# Building a nanobody interface on a RelE/ParE family toxin

The target is a type II toxin-antitoxin system RelE/ParE family toxin from Erythrobacteraceae. In bacteria, toxins of this kind are normally held in check by a partner antitoxin.

Target sequence: MKPIRFRREAEHDLREIIAYFDGVAPEALVRIADDIWRALELIRQFPAIGVRIEGRSFRRVVSRRYKFKIAYLNERDCVTVLGIFRHQDRES

The binder is a nanobody, a single antibody domain that meets its target mainly through three loops, CDR1, CDR2 and CDR3. Residues are numbered sequentially along each chain.

Starting design: QVQLVESGGGLVQAGGSLRLSCAASGFTFSTYYMGWYRQAPGKEREFVAAISWSGGSTYYADSVKGRFTISRDNAKNTVYLQMNSLKPEDTAVYYCAVSLFVTSSLRSVVKYWGQGTQVTVSS

Here is the predicted structure of the unmutated complex.
């Protein structure tokens, strides 16, 4: 099974998510962690499962509970997470 | 440069106590989960305890609940592990860890590892 790496931007995204929920709903933090972890495990088990965008090499999955969009690269030796975000304005 | 320096390990008799410390530098300590893992000879490294940014949430492996207490001091960039009622099976190298998050099943993404400190519990 391939290791998962986080690019700096993805780590920043995760910290922003945690900071936001810590401020408004701290009791949800463990559930957010669970939701993201499950999505990362799905990517690790099935690296080609995410939707490819316009011939680019990166892919995207959506987490089950909170609908976080996780952008990643399926690289030869690892899976690299590029970003984690929640976009309501860009649904269409 | 990130540094995690563990101290407080040593040899202790069963039933005794130890307090581990981990002094951190080179990153914004107050915006990460801090934790402890341990590794006994011939075994995989296992989760022991973790604490959230502010210290509002703590997480423990079942094998240490009620005996170990994790705490942090964000002003001193230090995390602690108070280990009471120690047993021979607690013998291991204990590692300080910086994590992005901790799940309800005690899974985490560890960003930085310390060098480890030996804890030996004799009968």
């Amino acid at each position: 099974m391939k290791p998962i790496r986080f690019r700096r931007e993805a780590e920043h995204d995760l910290r922003e998510i945690i900071a936001y929920f810590d401020g408004v709903a701290p009791e949800a933090l463990v559930r957010i962690a669970d939701d993201i972890w499950r999505a990362l495990e799905l990517i690790r088990q099935f690296p080609a499962i995410g939707v490819r965008i316009e011939g680019r090499s990166f892919r995207r999955v959506v987490s089950r509970r909170y609908k976080f969009k996780i952008a990643y690269l399926n690289e030869r030796d690892c899976v690299t997470v590029l970003g984690i975000f929640r976009h309501q304005d860009r649904e269409s | 440069q990130v540094q995690l320096v563990e101290s407080g390990g040593g040899l202790v008799q069963a039933g005794g106590s130890l307090r581990l410390s981990c002094a951190a530098s080179g990153f914004t300590f107050s915006t990460y989960y801090m934790g402890w893992y341990r590794q006994a000879p011939g075994k995989e490294r296992e989760f022991v305890a973790a604490i959230s940014w502010s210290g509002g949430s703590t997480y423990y492996a079942d094998s240490v609940k009620g005996r170990f207490t994790i705490s942090r001091d964000n002003a001193k960039n230090t995390v602690y592990l108070q280990m009471n009622s120690l047993k021979p099976e607690d013998t291991a190298v204990y590692y300080c860890a910086v994590s992005l998050f901790v799940t309800s099943s005690l899974r985490s993404v560890v960003k930085y590892w310390g060098q480890g400190t030996q804890v030996t519990v004799s009968s």

Both the structures and the verdicts on binding come from computed models, and nothing here has been measured in a laboratory.

In its predicted pose, the starting design lies across two helical stretches of the toxin. CDR1 and CDR2 cover one side: the binder's Y32 packs on the target's R15, W53 on I18 and A19, and Y59 on V30. CDR3 does most of the work. L100 packs on E11 and L14, while F101 reaches L14, A33 and W37. T103 rests on A33, D34 and W37, and S104 hydrogen-bonds to D34 through both its backbone and its side chain. R107 and V109 pack on W37, and K111 forms a salt bridge with E11. The surface is therefore mixed, with greasy residues lying between charged ones. Each mutant below is compared with the working design, meaning the best design so far, which at first is this one.

1. The first mutant combines G56S in CDR2 with L100Y in CDR3, and it underperforms the working design in silico. G56 has no steady contact with the toxin, whereas S56 hydrogen-bonds to E11. L100 packs on E11 and L14, but Y100 ends up against A33 and W37. The binder also adopts a different pose, so this is more than a swap of side chains, and neither mutation can be singled out. Perhaps the new hydrogen bond does not repay what the rearrangement costs. The working design stays as it was.

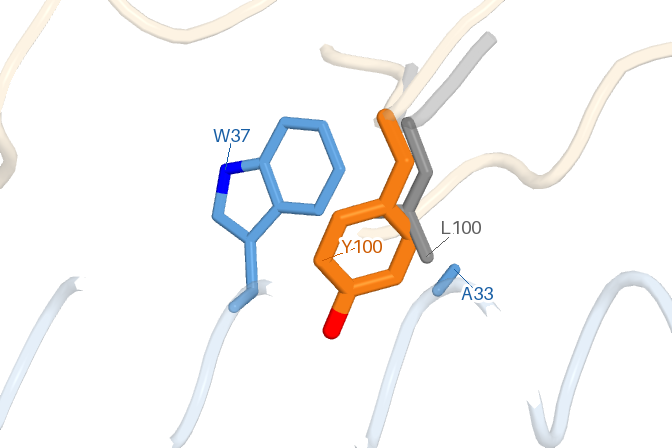
L100Y, with the old side chain in gray, the new one in orange and the target's A33 and W37 in blue; the old binder is laid onto the new pose. The close-ups each come from a single predicted structure, whose polar contacts are dashed; some don't hold up in repeat predictions, and the text doesn't count them.

2. The next mutant carries Y33F in CDR1 and K111E near the end of CDR3. It underperforms in silico. Y33 only grazes the target's L29, while F33 packs on I18, and W53 gains packing on D22. At the other position, K111 pairs its positive charge with E11. E111 sits close to that same E11 with a matching negative charge, though it also forms a salt bridge with R15. A likely reason is that repulsion at E11 outweighs the new pairing, but the two mutations are not separated. The working design is unchanged.

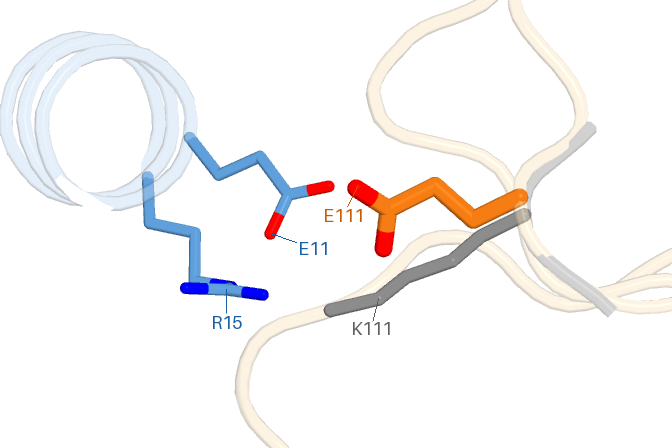
K111E beside the target's E11 and R15.

3. S104K and S105K place two lysines side by side in CDR3. This mutant underperforms by a wide margin in silico. S104 hydrogen-bonds to D34 through backbone and side chain, and its neighbor S105 lightly touches the same residue. The model cannot place the mutant with confidence, so no new contacts can be read. Lysine's positive charge might seem suited to D34, yet a long, charged chain is a poor stand-in for a small serine that already fits, which may be the trouble. Both serines stay.

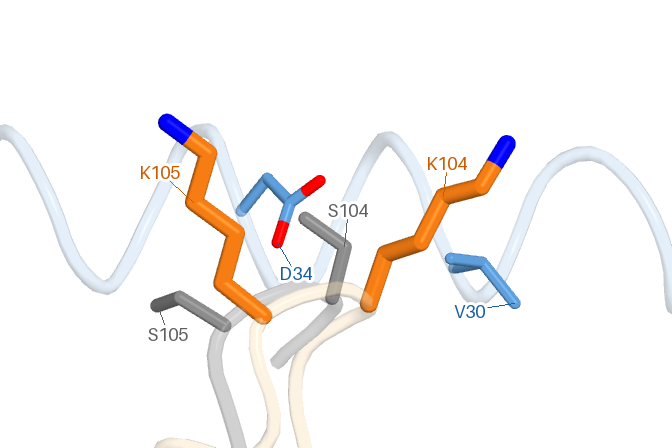
S104K and S105K near the target's V30 and D34.

4. Here Y32Q in CDR1 is paired with V109I in CDR3, and the mutant outperforms the working design in silico. Y32 packs on R15, a contact that Q32 all but gives up. V109 packs on W37, while I109 covers both W37 and F6. The larger greasy side chain is the likelier source of the gain, since the other mutation loses contact, although the pair was never split. Q32 and I109 are both carried forward.

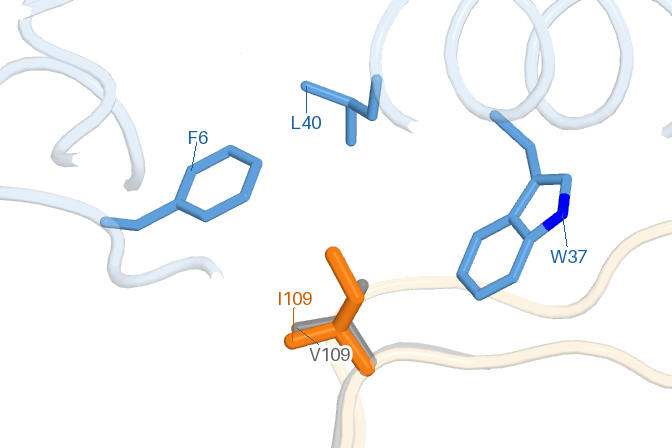
V109I with the target's F6, W37 and L40.

5. S108T and I109T change two neighbors in CDR3, and the mutant falls far short of the working design in silico. S108 brushes W37, and T108 has no steady contact. I109 packs on F6 and W37, whereas T109 merely skims them. Elsewhere, S52 gains a hydrogen bond to D22, as do the backbones of W53 and S54, but W53 loses its packing on R15, I18 and A19. Threonine is shorter and more polar than isoleucine, so it probably suits the greasy F6 and W37 less well. Neither threonine is kept.

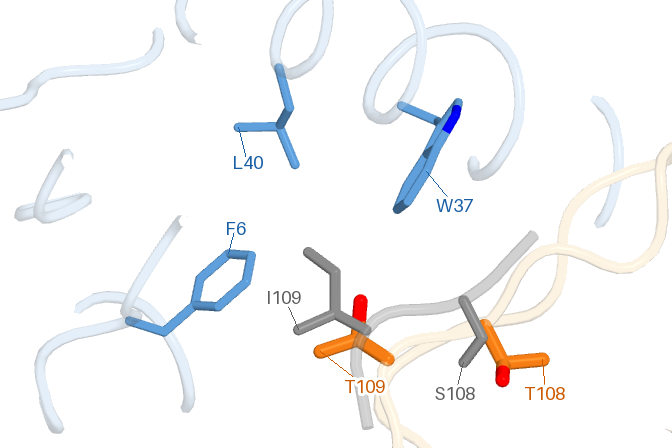
S108T and I109T with the target's F6, W37 and L40.

6. This mutant brings back G56S and L100Y and adds S57R, now on a background that holds Q32 and I109. It outperforms the working design in silico. G56 and S57 make no steady contact. S56 hydrogen-bonds to D22 and packs on P26, and R57 also packs on P26. L100 packs on F6, E11 and L14; Y100 keeps all three and adds a hydrogen bond to E11. I109 gains packing on I4, while K111 no longer packs on E11. Tyrosine offers both a greasy ring and a polar group, which plausibly suits this mixed spot. The three mutations came together, so the credit is shared, and all three are carried forward.

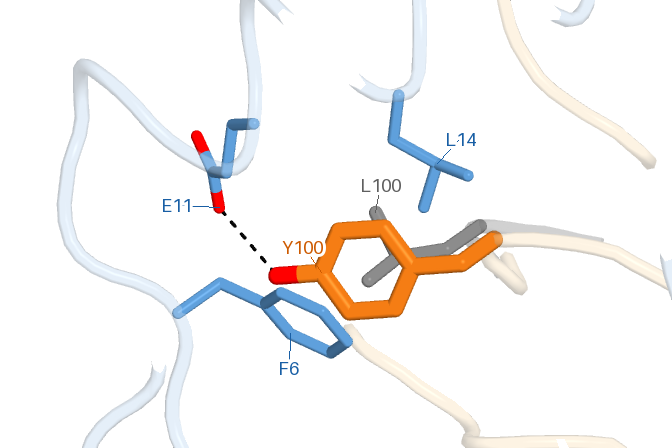
L100Y with the target's F6, E11 and L14.

7. R57I and R107W each replace an arginine, one in CDR2 and one in CDR3. The mutant underperforms by a wide margin in silico. In the working design R57 packs on P26 and R107 on W37. The mutant has no reliable predicted placement, so its contacts are unknown. Isoleucine and tryptophan could both pack on greasy neighbors, so the old contacts alone do not explain the size of the drop. Both arginines remain.

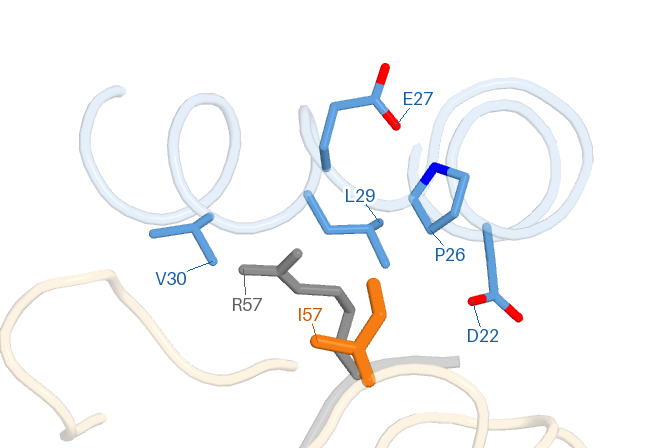
R57I around the target's D22, P26, E27, L29 and V30, with the mutant laid onto the earlier pose.

8. Y33I in CDR1 and I109V in CDR3 are both swaps to greasy side chains. Together they leave the mutant far behind the working design in silico. Y33 packs on I18, and I33 has no steady contact. I109 packs on I4, F6 and W37, while V109 only skims I4 and F6. R57 gains a hydrogen bond to the backbone of P26, and F101 gains packing on L40, without rescuing the result. A likely reason is that both new side chains are smaller and leave the target less well covered. Y33 and I109 are retained.

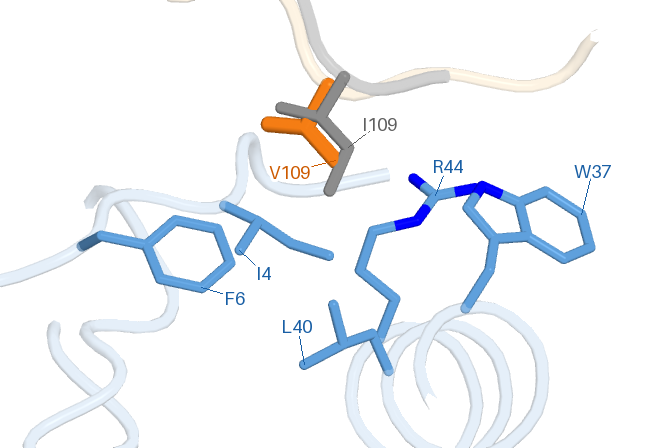
I109V with the target's I4, F6, W37, L40 and R44.

9. Three mutations arrive at once: T31N in CDR1, with F101T and K111V in CDR3. The mutant underperforms heavily in silico. T31 makes only light contact with R15. F101 packs on L14, A33, I36 and W37, and K111 holds a salt bridge with E11. No trustworthy pose emerges for the mutant. Exchanging a large aromatic ring for a small polar side chain, and a positive charge for a neutral one, plausibly removes two anchors, but their shares cannot be told apart. The working design does not change.

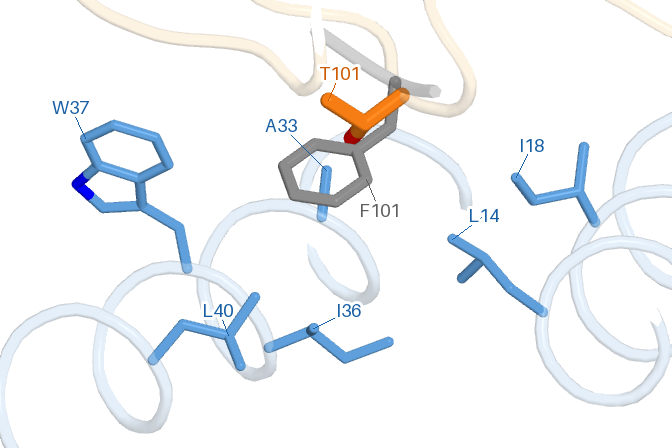
F101T around the target's L14, I18, A33, I36, W37 and L40, with the mutant laid onto the earlier pose.

10. T103N and R107M both fall in CDR3, and this mutant underperforms the working design in silico. T103 packs on A33, D34 and W37. N103 keeps the first two and hydrogen-bonds to D34, but loses W37. R107 and M107 both pack on W37. With so much preserved, the contacts explain the decline only in part; the lost packing between residue 103 and W37 may contribute. T103 and R107 stay in place.

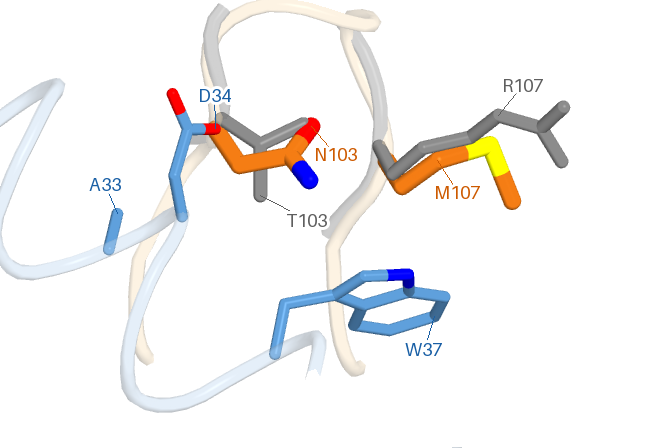
T103N and R107M with the target's A33, D34 and W37.

11. S104K returns, this time with I109E, and the mutant is much worse than the working design in silico. S104 hydrogen-bonds to D34, but K104 packs on V30 instead. I109 packs on I4, F6 and W37, while E109 forms a salt bridge with R44. R57 gains a salt bridge with D22, Y100 loses its hydrogen bond to E11, and F101 trades I36 for L40. A negative charge where a greasy side chain had packed is a probable cost, one that the new salt bridges do not cover. Neither mutation is kept.

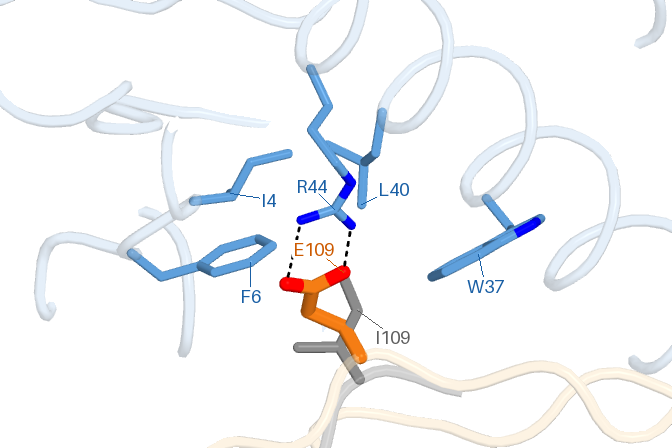
I109E with the target's I4, F6, W37, L40 and R44.

12. W53E in CDR2 and Y100N in CDR3 each replace a large aromatic residue. In silico, the mutant underperforms by a wide margin. W53 packs on R15, I18 and A19. Y100 packs on F6, E11 and L14 and hydrogen-bonds to E11. The mutant's position on the toxin is not predicted with confidence. Asparagine is polar but has no ring to cover F6 and L14, which may account for part of the loss; the share due to W53E is unknown. The working design keeps both aromatics.

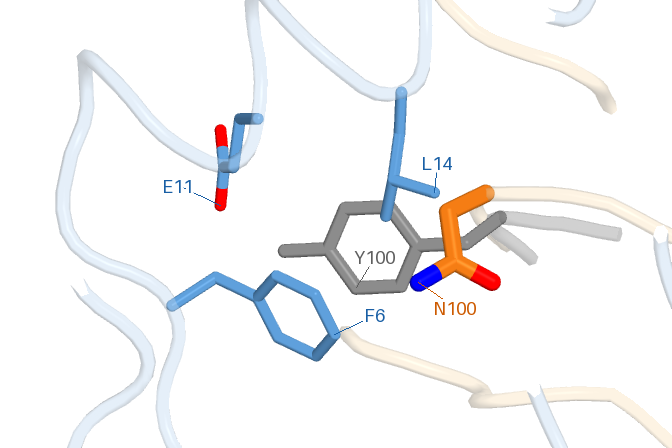
Y100N with the target's F6, E11 and L14.

13. Y33Q, R57K and F101L touch all three loops, and the mutant trails far behind in silico. Y33 packs on I18, R57 on P26, and F101 on L14, A33, I36 and W37. Again the model gives no dependable pose. R57K preserves a positive charge and F101L stays greasy, so these are not drastic swaps on paper. The loss of two aromatic rings is one possible reason, though no single mutation can be blamed. All three original residues stay.

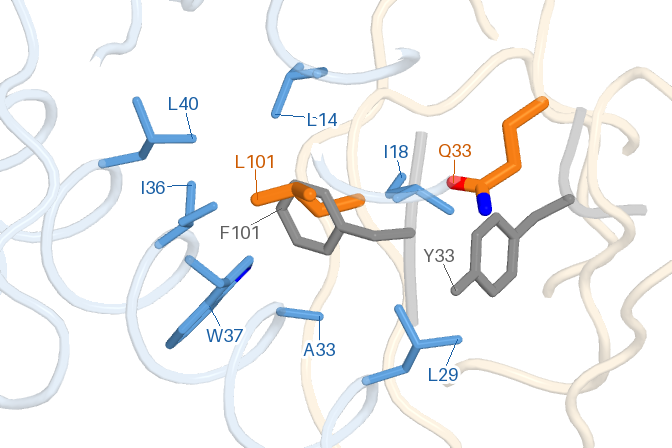
Y33Q and F101L around the target's L14, I18, L29, A33, I36, W37 and L40.

14. S56Q and S104T replace one serine in CDR2 and one in CDR3, and the mutant underperforms in silico. S56 hydrogen-bonds to D22 and packs on P26, while Q56 has only a faint contact with D22. S104 hydrogen-bonds to D34, but T104 packs on V30 instead, and F101 loses I36. Threonine could still form hydrogen bonds, yet in this model it does not, and the lost polar contacts with D22 and D34 probably matter. Both serines are retained.

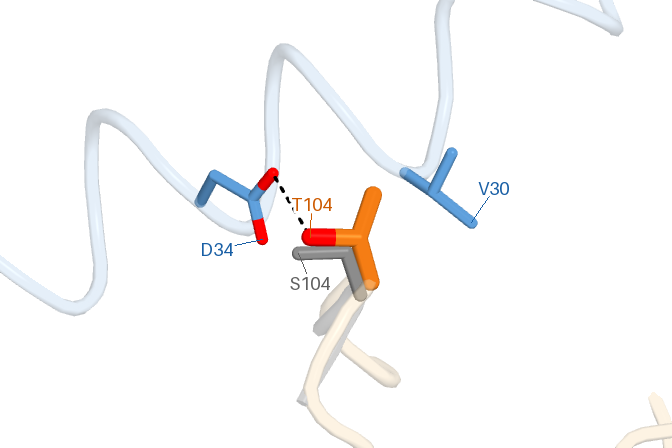
S104T with the target's V30 and D34.

15. Q32W puts a tryptophan into CDR1 while W53Q takes one out of CDR2. This mutant outperforms the working design in silico. Q32 has no steady contact, whereas W32 packs on E11 and R15. W53 packs on R15, I18 and A19, and Q53 keeps the last two. T31 gains a hydrogen bond to R15, the backbone of S54 gains one to D22, and K111 packs on E11 again, while I109 loses I4. A broad aromatic ring against R15's positively charged side chain is a favorable match, which may help. The mutations were not tested apart, and both are carried forward.

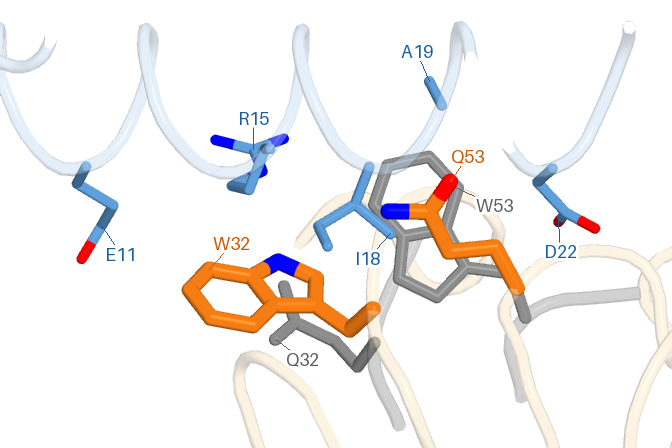
Q32W and W53Q with the target's E11, R15, I18, A19 and D22.

16. F101T is tried again, now beside S104P, and the mutant underperforms by a wide margin in silico. F101 packs on L14, A33, I36 and W37; T101 holds A33 and W37, adds I18, and loses the other two. S104 hydrogen-bonds to D34, while P104 has no steady contact. T31's backbone hydrogen-bonds to R15, Y33 hydrogen-bonds to D22, and Y100 packs on W37, but S54 loses its hydrogen bonds to D22 and Q53 loses I18. The small threonine covers less greasy surface and proline has no hydroxyl group, so both changes plausibly hurt. F101 and S104 stay.

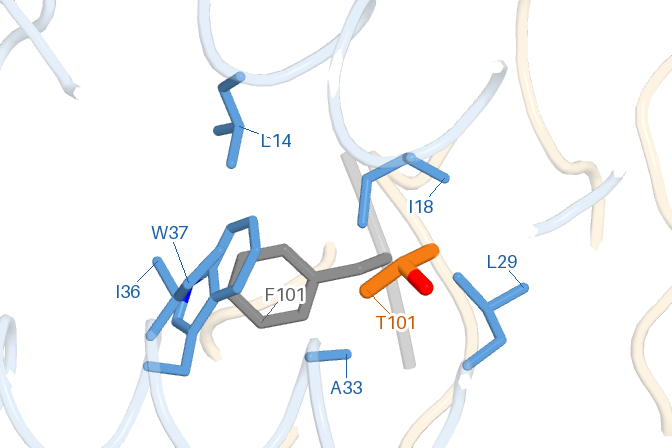
F101T with the target's L14, I18, L29, A33, I36 and W37.

17. W32L in CDR1 and R57Y in CDR2 give a mutant that falls far below the working design in silico. W32 packs on E11 and R15, and L32 on W37. R57 packs on P26, while Y57 moves to E11 and R15. The pose shifts, and with it go T31's hydrogen bond to R15, Q53's packing on I18 and F101's on I36. An aromatic ring still meets R15, but from another loop, and that evidently does not make up for the disturbance. The working design keeps W32 and R57.

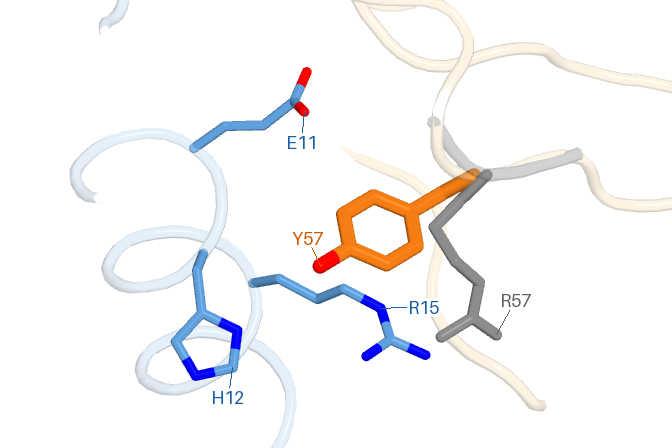
R57Y with the target's E11, H12 and R15; the old binder is laid onto the new pose.

The best design overall is therefore the mutant of paragraph 15. It differs from the start by Y32W, W53Q, G56S, S57R, L100Y and V109I, and it outperforms the start by a wide margin in silico.

Final design: QVQLVESGGGLVQAGGSLRLSCAASGFTFSTWYMGWYRQAPGKEREFVAAISQSGSRTYYADSVKGRFTISRDNAKNTVYLQMNSLKPEDTAVYYCAVSYFVTSSLRSIVKYWGQGTQVTVSS

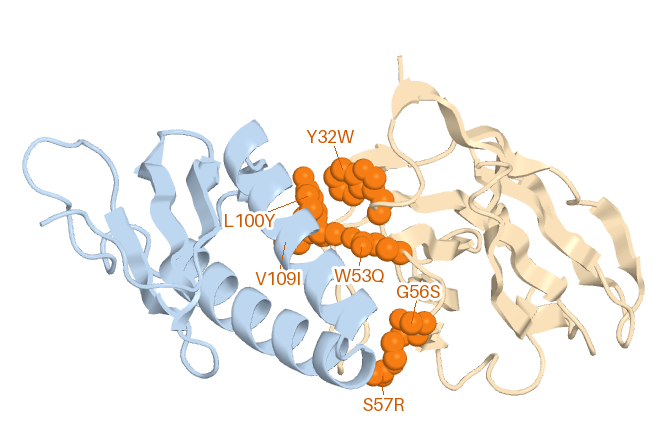
The whole final complex, with the target in pale blue, the binder in pale orange and the side chains that differ from the start as orange spheres.

What does this toxin want from a binder? The predictions favor a greasy, aromatic center in CDR3. F101, which covers L14, A33, I36 and W37, is the clearest case: threonine twice and leucine once all came with large losses. Position 109, facing F6 and W37, favors isoleucine; valine, threonine and glutamate each appeared in much weaker mutants. At position 100, tyrosine suits the mixed patch of F6, E11 and L14, provided the pose puts it there.

Around that center, the predictions favor small polar or charged residues matched to the target's acids. S104 should stay serine to hold D34, since lysine, threonine and proline all accompanied losses. In CDR2, S56 meets D22 and looks better than glutamine. K111 suits E11, where glutamate brings like charge and valine brings none. Arginine is favored at 57 and 107, although the contacts explain this poorly.

In CDR1, W32 against E11 and R15 and Y33 against I18 look best. Position 53 is more forgiving, as glutamine serves there once tryptophan sits at 32. What to avoid is charge facing F6 and W37, small side chains in place of F101 or I109, and bulk or lysine at S104. Almost all these mutations were tested in company, so each lesson about a single position remains a probable reading, not a proven one.